Q: What chemical problem does this site pose for a binder?

A: The target, RecQ-mediated genome instability protein 2 from Araneoidea spiders, offers a mixed surface. A loop near its N-terminus carries basic side chains and exposed backbone, neighboring strands present greasy groups, and a helix mixes acids with aromatic rings. A binder has to cover the nonpolar patches while compensating the polar groups it takes away from water. All structures and outcomes here are computed rather than measured, so they may be mistaken.

Q: The target sequence is: MSLCEKPARKLFINQCTKLVSEGLTANKHRSWTFLHKSQKYPAELIWIQGNIVNVSESQNSFMINDGTGIAVIASANKAPGYGAWITNGQYIMVIGEVLTTESSIEVRALKLTKLSDLNAESLWKLEVKDFWNFLEES

The starting minibinder is: MSEVERRLRELFDKLPGPGYTPEELRRLLRELERMAEEDPEIARAIARAAREALRRVPRRAGSKKYYLLQIIEQEFIVD

Predicted starting complex, target first:
Amino acid sequence: MSLCEKPARKLFINQCTKLVSEGLTANKHRSWTFLHKSQKYPAELIWIQGNIVNVSESQNSFMINDGTGIAVIASANKAPGYGAWITNGQYIMVIGEVLTTESSIEVRALKLTKLSDLNAESLWKLEVKDFWNFLEES
Amino acid sequence: MSEVERRLRELFDKLPGPGYTPEELRRLLRELERMAEEDPEIARAIARAAREALRRVPRRAGSKKYYLLQIIEQEFIVD
Repeated sequence: MSLCEKPARKLFINQCTKLVSEGLTANKHRSWTFLHKSQKYPAELIWIQGNIVNVSESQNSFMINDGTGIAVIASANKAPGYGAWITNGQYIMVIGEVLTTESSIEVRALKLTKLSDLNAESLWKLEVKDFWNFLEES
Repeated sequence: MSEVERRLRELFDKLPGPGYTPEELRRLLRELERMAEEDPEIARAIARAAREALRRVPRRAGSKKYYLLQIIEQEFIVD
């Protein structure tokens, strides 16, 4: 199990278009921030969920649709949780790093989790709302 | 199993509002991971307990406790 030591930002995919590139870090990775109520928050990791809608022929990448937009999930075959269960229609959780937001939302996968619970999608909508509400009140 | 989840909920409710050092966070996550290695039901219990604790974070506990619990949640969600 990979241990993430930073909170991932819970986002709908259409909110990822609001991420702002802050340039490159010392390690040559692009730094991203999320602007909310005039405050900037680091977005080194994002947490998105959606249904798989297109798996590439190589199976190295796929797309997910959360009802607000579509994101490309890159390097999926190298992430913990990758497996044969990755098929069109499957609802999943993705933790990852934003690669680009310009022509499409593209995320490098760091963790993939199959979500078989039928309530997962409706619960996710509440989870994203709760995250935003907590930010507004802080 | 229900006793484990109850104890986890109590632990998470008592986590300090001030932040952990990175070393303390790593130690907590490794301890939780060791608990979950033998039984995926323990991982599910950890994730459920963290998610429930997030809903009970009081305003004065601050964002650091919220983000600590969210890191636990995101690490232990399994199918």

How do they meet?

A: The binder's fourth helix and tail run along the target's N-terminal loop and strands, around W47. Arginines in and after its third helix reach the target's acidic helix, and its second helix meets target L3 and E5.

Q: What does R51M+E75Y+I77V do to the starting design?

A: The predicted effect is neutral. In the third helix, M51 gives up arginine's salt bridge to target E127, but also its uncomfortable proximity to target K10. Y75, in the fourth helix, keeps a backbone hydrogen bond to target K111 and loses the one to C4. In the tail, the smaller V77 leaves target M93 but gains a backbone bond to K111. These trades may cancel, and the start remains the running best.

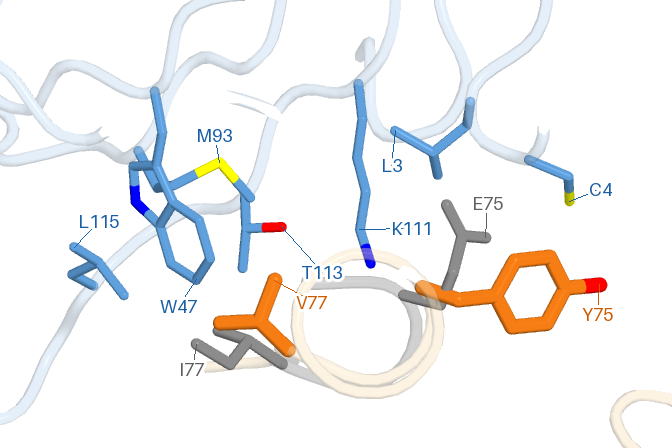
I77V and E75Y near target C4, W47, M93 and K111, with old side chains gray, new ones orange and target residues blue. These views use one predicted model apiece and draw its polar contacts as dashes; a bond that most other predictions lack is treated as absent in the text.

Q: What about I71A+I77E+D79V?

A: That is a large predicted loss, with no reliable binding arrangement. Originally, binder I71 rests on target E5, K6 and P7, I77 covers W47 and M93, and the terminal D79 hydrogen-bonds to S116. Trimming one greasy group, charging another and removing a polar side chain could each contribute.

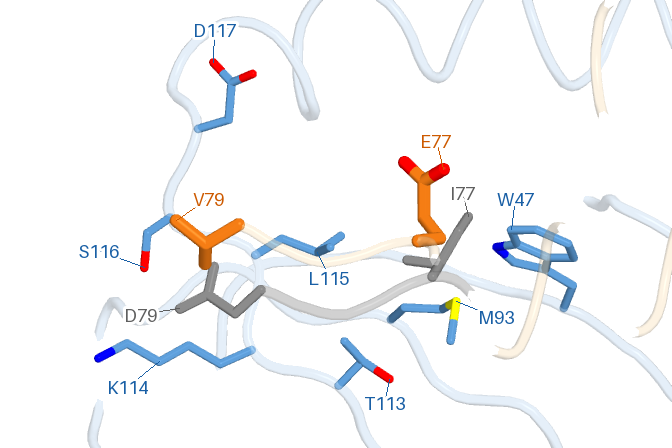
D79V and I77E near target W47, M93, K114 and S116.

Q: And E33K+Q74N?

A: The pair is computed to be strongly unfavorable, and the binder finds no convincing placement. E33, in the second helix, leans on target L3. Q74, in the fourth, hydrogen-bonds to the backbone of target K6 and A8 while lying against W47. Asparagine has the same amide on a shorter stem and may not reach, though the charge reversal at 33 could also matter.

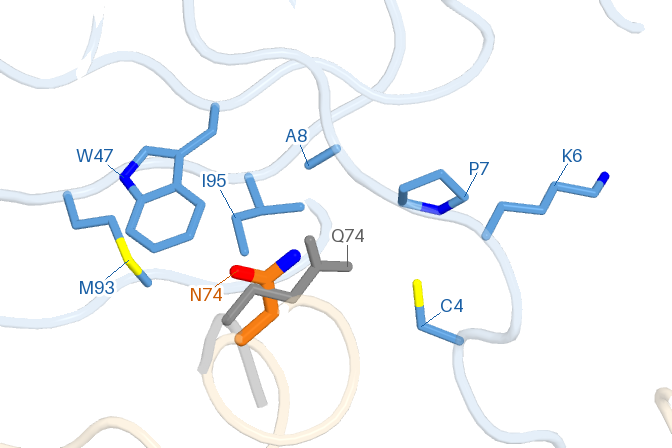
Q74N near target K6, P7, A8 and W47.

Q: How does Y66M+Y67F+F76L fare?

A: It is predicted to be very harmful, leaving the docking uncertain. All three positions lie in the fourth helix. Binder Y66 normally meets target F131 and F134, Y67 hydrogen-bonds to R9, and F76 touches M1. The edits remove aromatic rings at 66 and 76 and the hydroxyl at 67, and their effects cannot be separated.

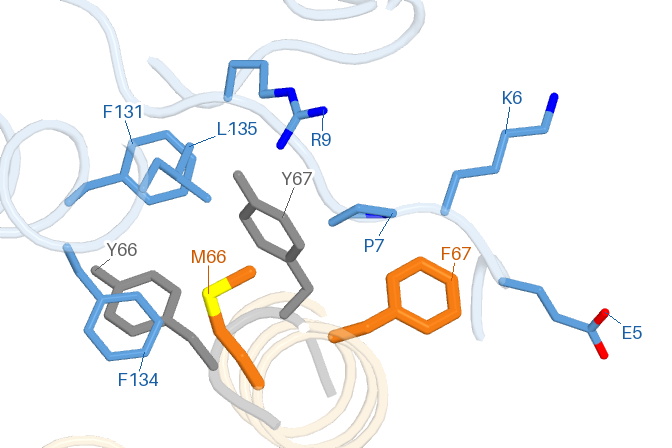
Y67F and Y66M near target P7, R9, F131 and F134.

Q: What comes of E38G+R60K+Y67D?

A: A predicted gain, and all three edits enter the running best. Binder D67 keeps tyrosine's contact with target P7 and replaces the hydrogen bond to R9 with a salt bridge. Loop positions 38 and 60 have no lasting target contact before or after. The new charge pair is a plausible explanation, although it is not isolated.

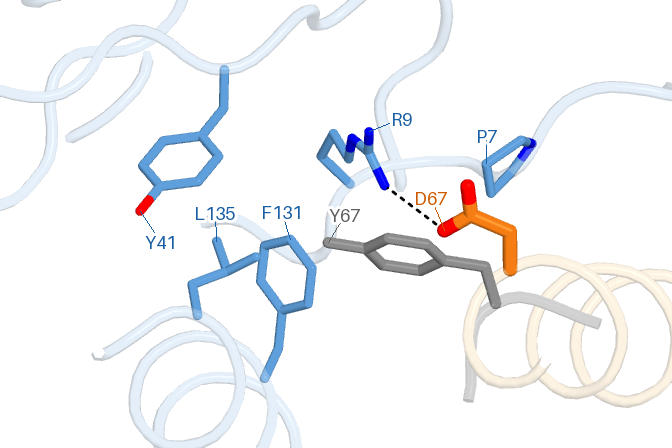
Y67D near target P7 and R9.

Q: On that background, what does Q70K+Q74N do?

A: It brings a large predicted loss, and no dependable complex emerges. Binder Q70, in the fourth helix, sits against target P7, and lysine would add positive charge near an already basic loop. The amide at 74 is also shortened again, making it a recurring suspect.

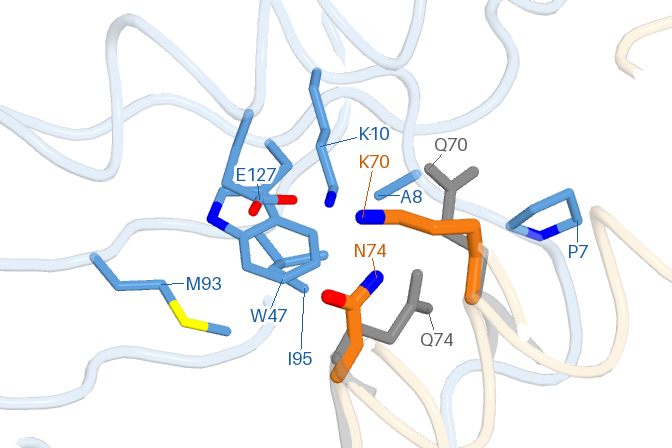
Q74N and Q70K, with the variant laid onto the earlier design's pose, near target P7, A8, K10 and W47.

Q: What about R59E+I77E?

A: These edits are predicted to be harmful. Binder R59, in the loop before the fourth helix, hydrogen-bonds to the backbone of target E137, whereas E59 loses touch with the target, perhaps repelled by that acid. E77 still meets target M93 but leaves W47. A carboxylate is probably a poor cover for this greasy patch.

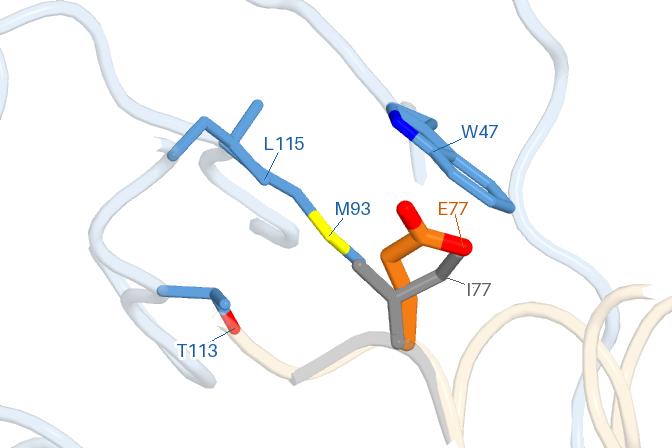
I77E near target W47 and M93.

Q: And L25F+Q74R+D79E?

A: The result is computed to be much less favorable, and the binder shifts. R74 keeps the hydrogen bond to the backbone of target K6 but loses those to A8 and K111. The longer E79 no longer bonds to target S116, and F25, in the second helix, leaves target E5. Salt bridges to target R9 and K10 also vanish, so the disruption extends beyond the edited positions.

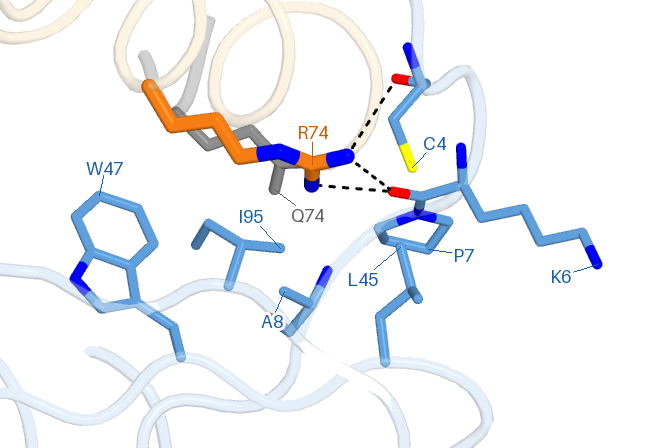
Q74R near target K6, A8, W47 and I95.

Q: How does D67H+E73N compare with the running best?

A: It comes out as a predicted loss. Binder H67 stays against target P7 but forms no salt bridge with R9. Farther along the helix, N73 gives up glutamate's bridge to target K10 and only grazes W47. Removing the like charge near target E127 apparently does not make up for leaving those basic residues unpaired.

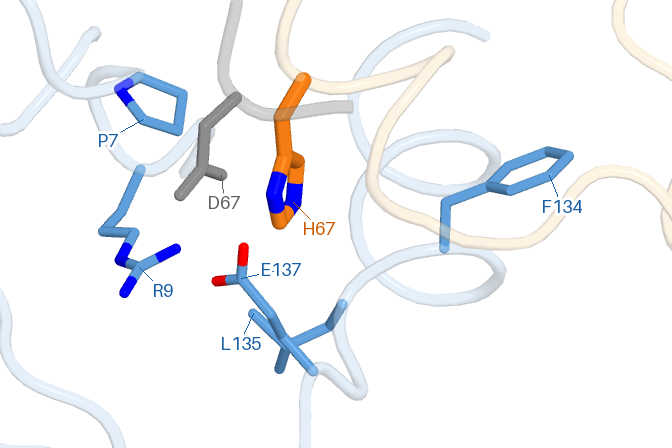
D67H near target P7 and R9.

Q: What happens with Q70F+Q74T+D79T?

A: A large loss is predicted, with no trustworthy placement. Binder position 70 gains a bulky ring beside target P7, while 74 and 79 become short, branched threonines. These can still hydrogen-bond, but probably cannot reproduce the bonds to target K6, A8 and S116.

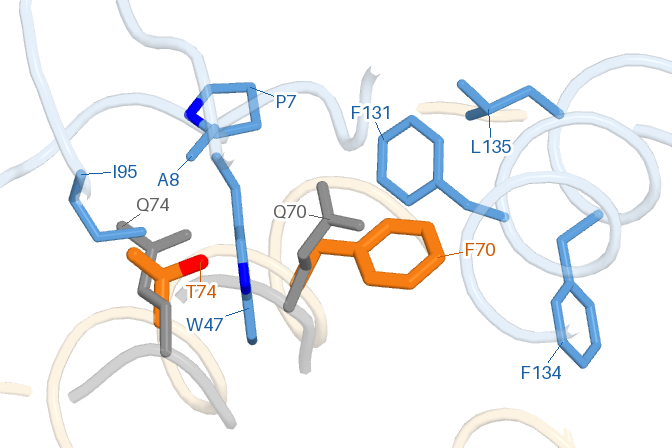
Q74T and Q70F near target P7, A8, W47 and F131.

Q: And E24D+S63E?

A: This step is predicted to be helpful, and both edits carry forward. Binder position 24, in the second helix, stays clear of the target. E63, early in the fourth helix, brushes target F134 and S138, where serine had no stable contact. Binder R59 also picks up target F134, and Q70 picks up K10. Such small adjustments do not clearly explain the gain.

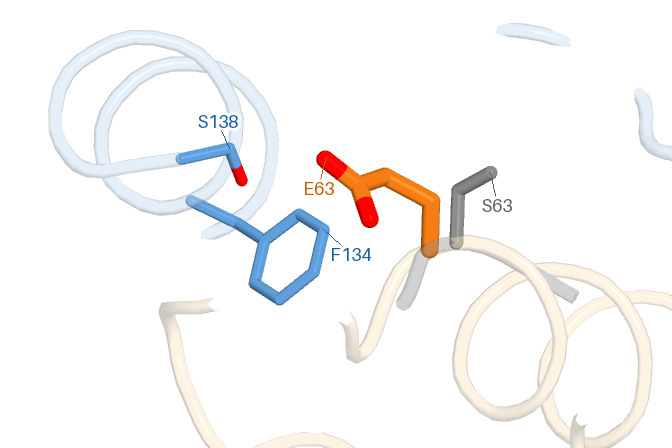
S63E near target F134 and S138.

Q: What does E75M+I77F do?

A: It is computed to be strongly unfavorable. Binder M75 touches target C4 but loses glutamate's hydrogen bond to that residue's backbone. F77 retains target W47 and M93, extends to T113 and L115, and adds a backbone bond to K111. That broader coverage looks reasonable, and the contacts do not account for so large a loss.

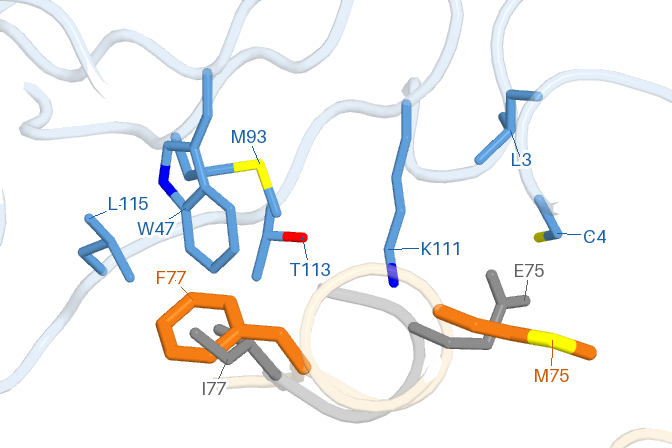
I77F and E75M near target C4, W47, M93, T113 and L115.

Q: What about Q70R+E73L+D79K?

A: The combination is predicted to be very harmful, and its binding position is unresolved. In the running best, Q70 bonds to the backbone of target A8, E73 pairs with K10, and D79 bonds to S116 beside K114. Removing acids and adding bases near these target lysines plausibly turns attraction into repulsion.

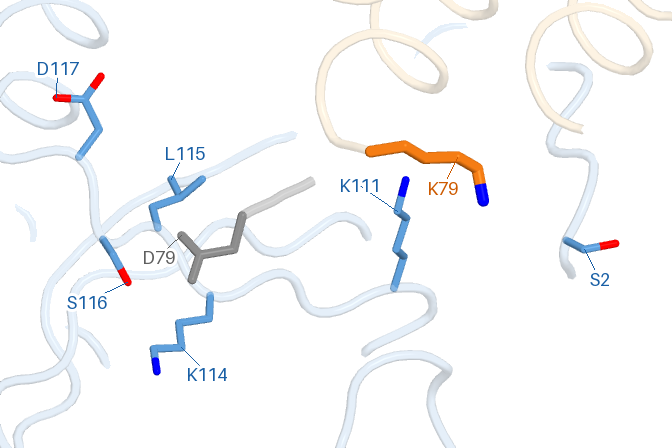
D79K, with the variant laid onto the earlier design's pose, near target K111, K114 and S116.

Q: And Q74N+D79V?

A: That is another large predicted loss without a credible complex. Shortening binder Q74 threatens its bonds to the backbone of target K6 and A8, and valine at 79 has no side-chain group to bond with target S116. Either or both could be responsible.

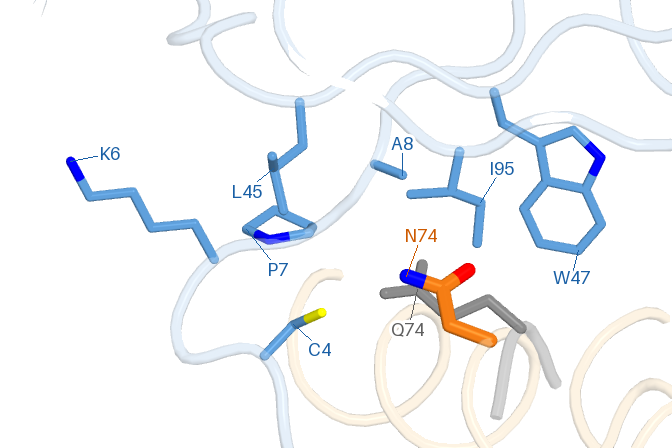
Q74N near target K6, A8, W47 and I95.

Q: How does L54Q+R59K+Q70L turn out?

A: It is predicted to be harmless but no better, so it is not kept. Binder position 54, in the third helix, skims target K10 either way. K59 stays near target E137 without arginine's salt bridge. L70 exchanges the hydrogen bond to target A8 for nonpolar contact with P7, W47 and F131, suggesting that position 70 need not be polar.

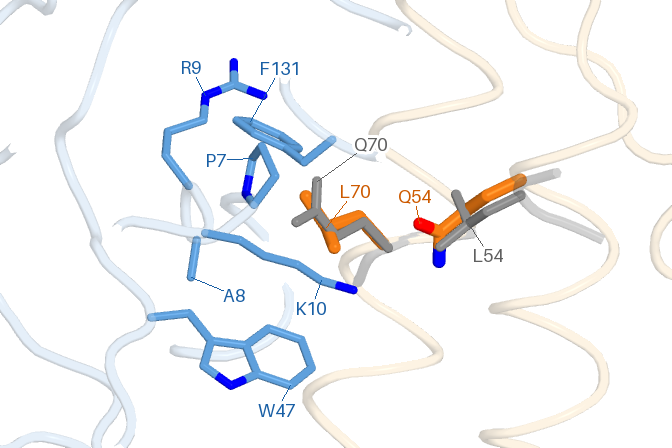
Q70L and L54Q near target P7, K10, W47 and F131.

Q: What comes of D67Y+E73A+D79V?

A: A large predicted loss. Binder Y67 touches target P7 and L135 but cannot form the salt bridge to R9. A73 is too short to hold target K10 or W47, and V79 lies against target T113 and K114 without bonding to S116. The new nonpolar contacts seem a poor exchange for these acids.

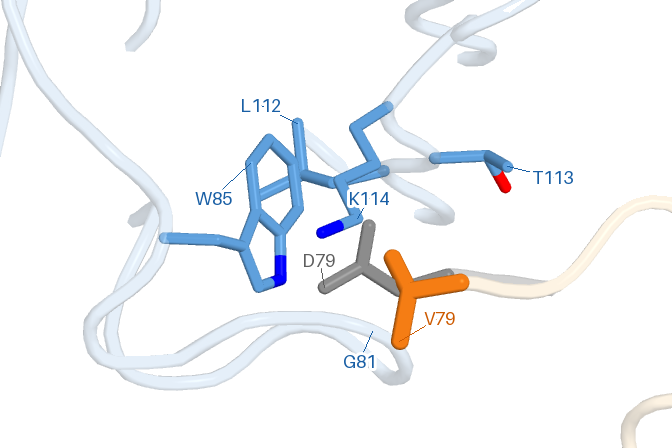
D79V, with the old binder laid onto the new pose, near target L112, T113 and K114.

Q: What about E33R+E75M+I77F?

A: This is computed to be favorable and becomes the running best. Binder M75 lies against target L3 and C4, while F77 spreads over W47, M93, T113 and L115. Both keep backbone bonds to target K111. Yet the same pair without E33R gave a large predicted loss, and position 33 has no persistent target contact as either glutamate or arginine. E33R makes the difference in this background, for reasons the contacts do not reveal.

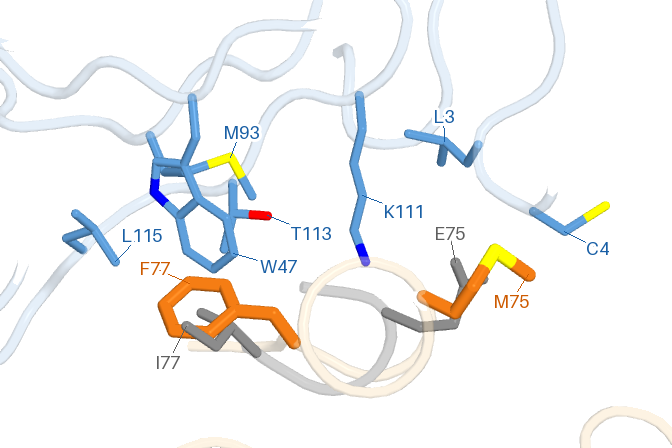
I77F and E75M near target L3, C4, W47, M93 and L115.

Q: And R55K+E63N+D67E?

A: Although the edits look mild, they are predicted to be very harmful. In the third helix, K55 loses arginine's salt bridges to target E127 and D130. N63 loses the light touch on target F134 and S138, and E67 stays on target P7 but no longer pairs with R9. Keeping a charge may not suffice when its reach and shape change.

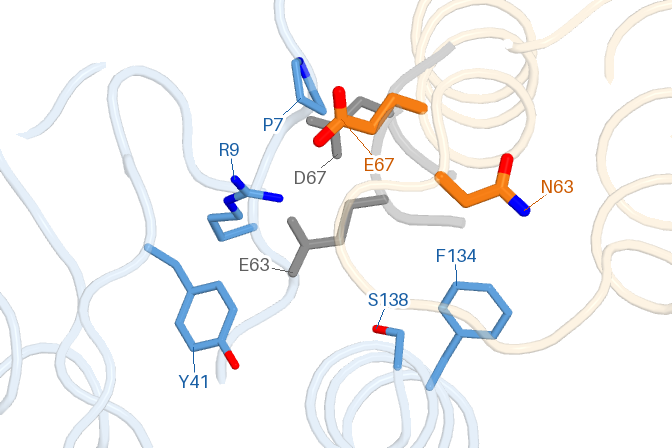
D67E and E63N near target P7, R9, F134 and S138.

Q: Which design is best overall?

A: The one carrying E24D+E33R+E38G+R60K+S63E+Y67D+E75M+I77F, a large predicted gain over the start, with a confidently modelled interface.

Its sequence is: MSEVERRLRELFDKLPGPGYTPEDLRRLLRELRRMAEGDPEIARAIARAAREALRRVPRKAGEKKYDLLQIIEQMFFVD

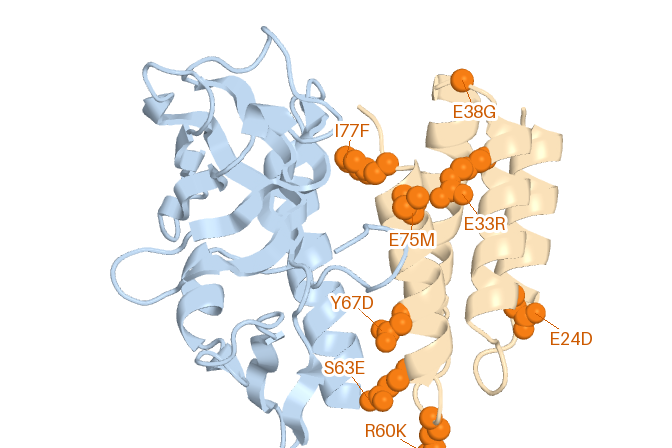
The final complex, with the target pale blue, the binder pale orange and side chains that differ from the start as orange spheres.

Q: What does this target want from a binder?

A: The predictions favor a fourth helix and tail that combine well-placed polar groups with nonpolar cover. Binder Q74 hydrogen-bonds to the backbone of the target's N-terminal loop, D67 and E73 pair with target R9 and K10, and D79 bonds to target S116. Every variant that changes 74 or 79 gives a large predicted loss, though neither is ever changed alone.

On the target's helix, the predictions favor binder arginines, notably R55 against E127 and D130, with R51 and R59 nearby and aromatic Y66 against F131 and F134. Binder I71 covers target P7, and position 70 appears to tolerate leucine. M75 and F77 cover the greasy surface from target L3 to W47, M93 and L115, but that pair is favored only alongside R33.

The predictions argue against an acid at binder position 77, bases at 70 or 79, and removing the acids that face the target's basic loop. They also discourage assuming that a similar side chain will do, since Q74N, D79E, D67E and R55K appear only in designs with large predicted losses.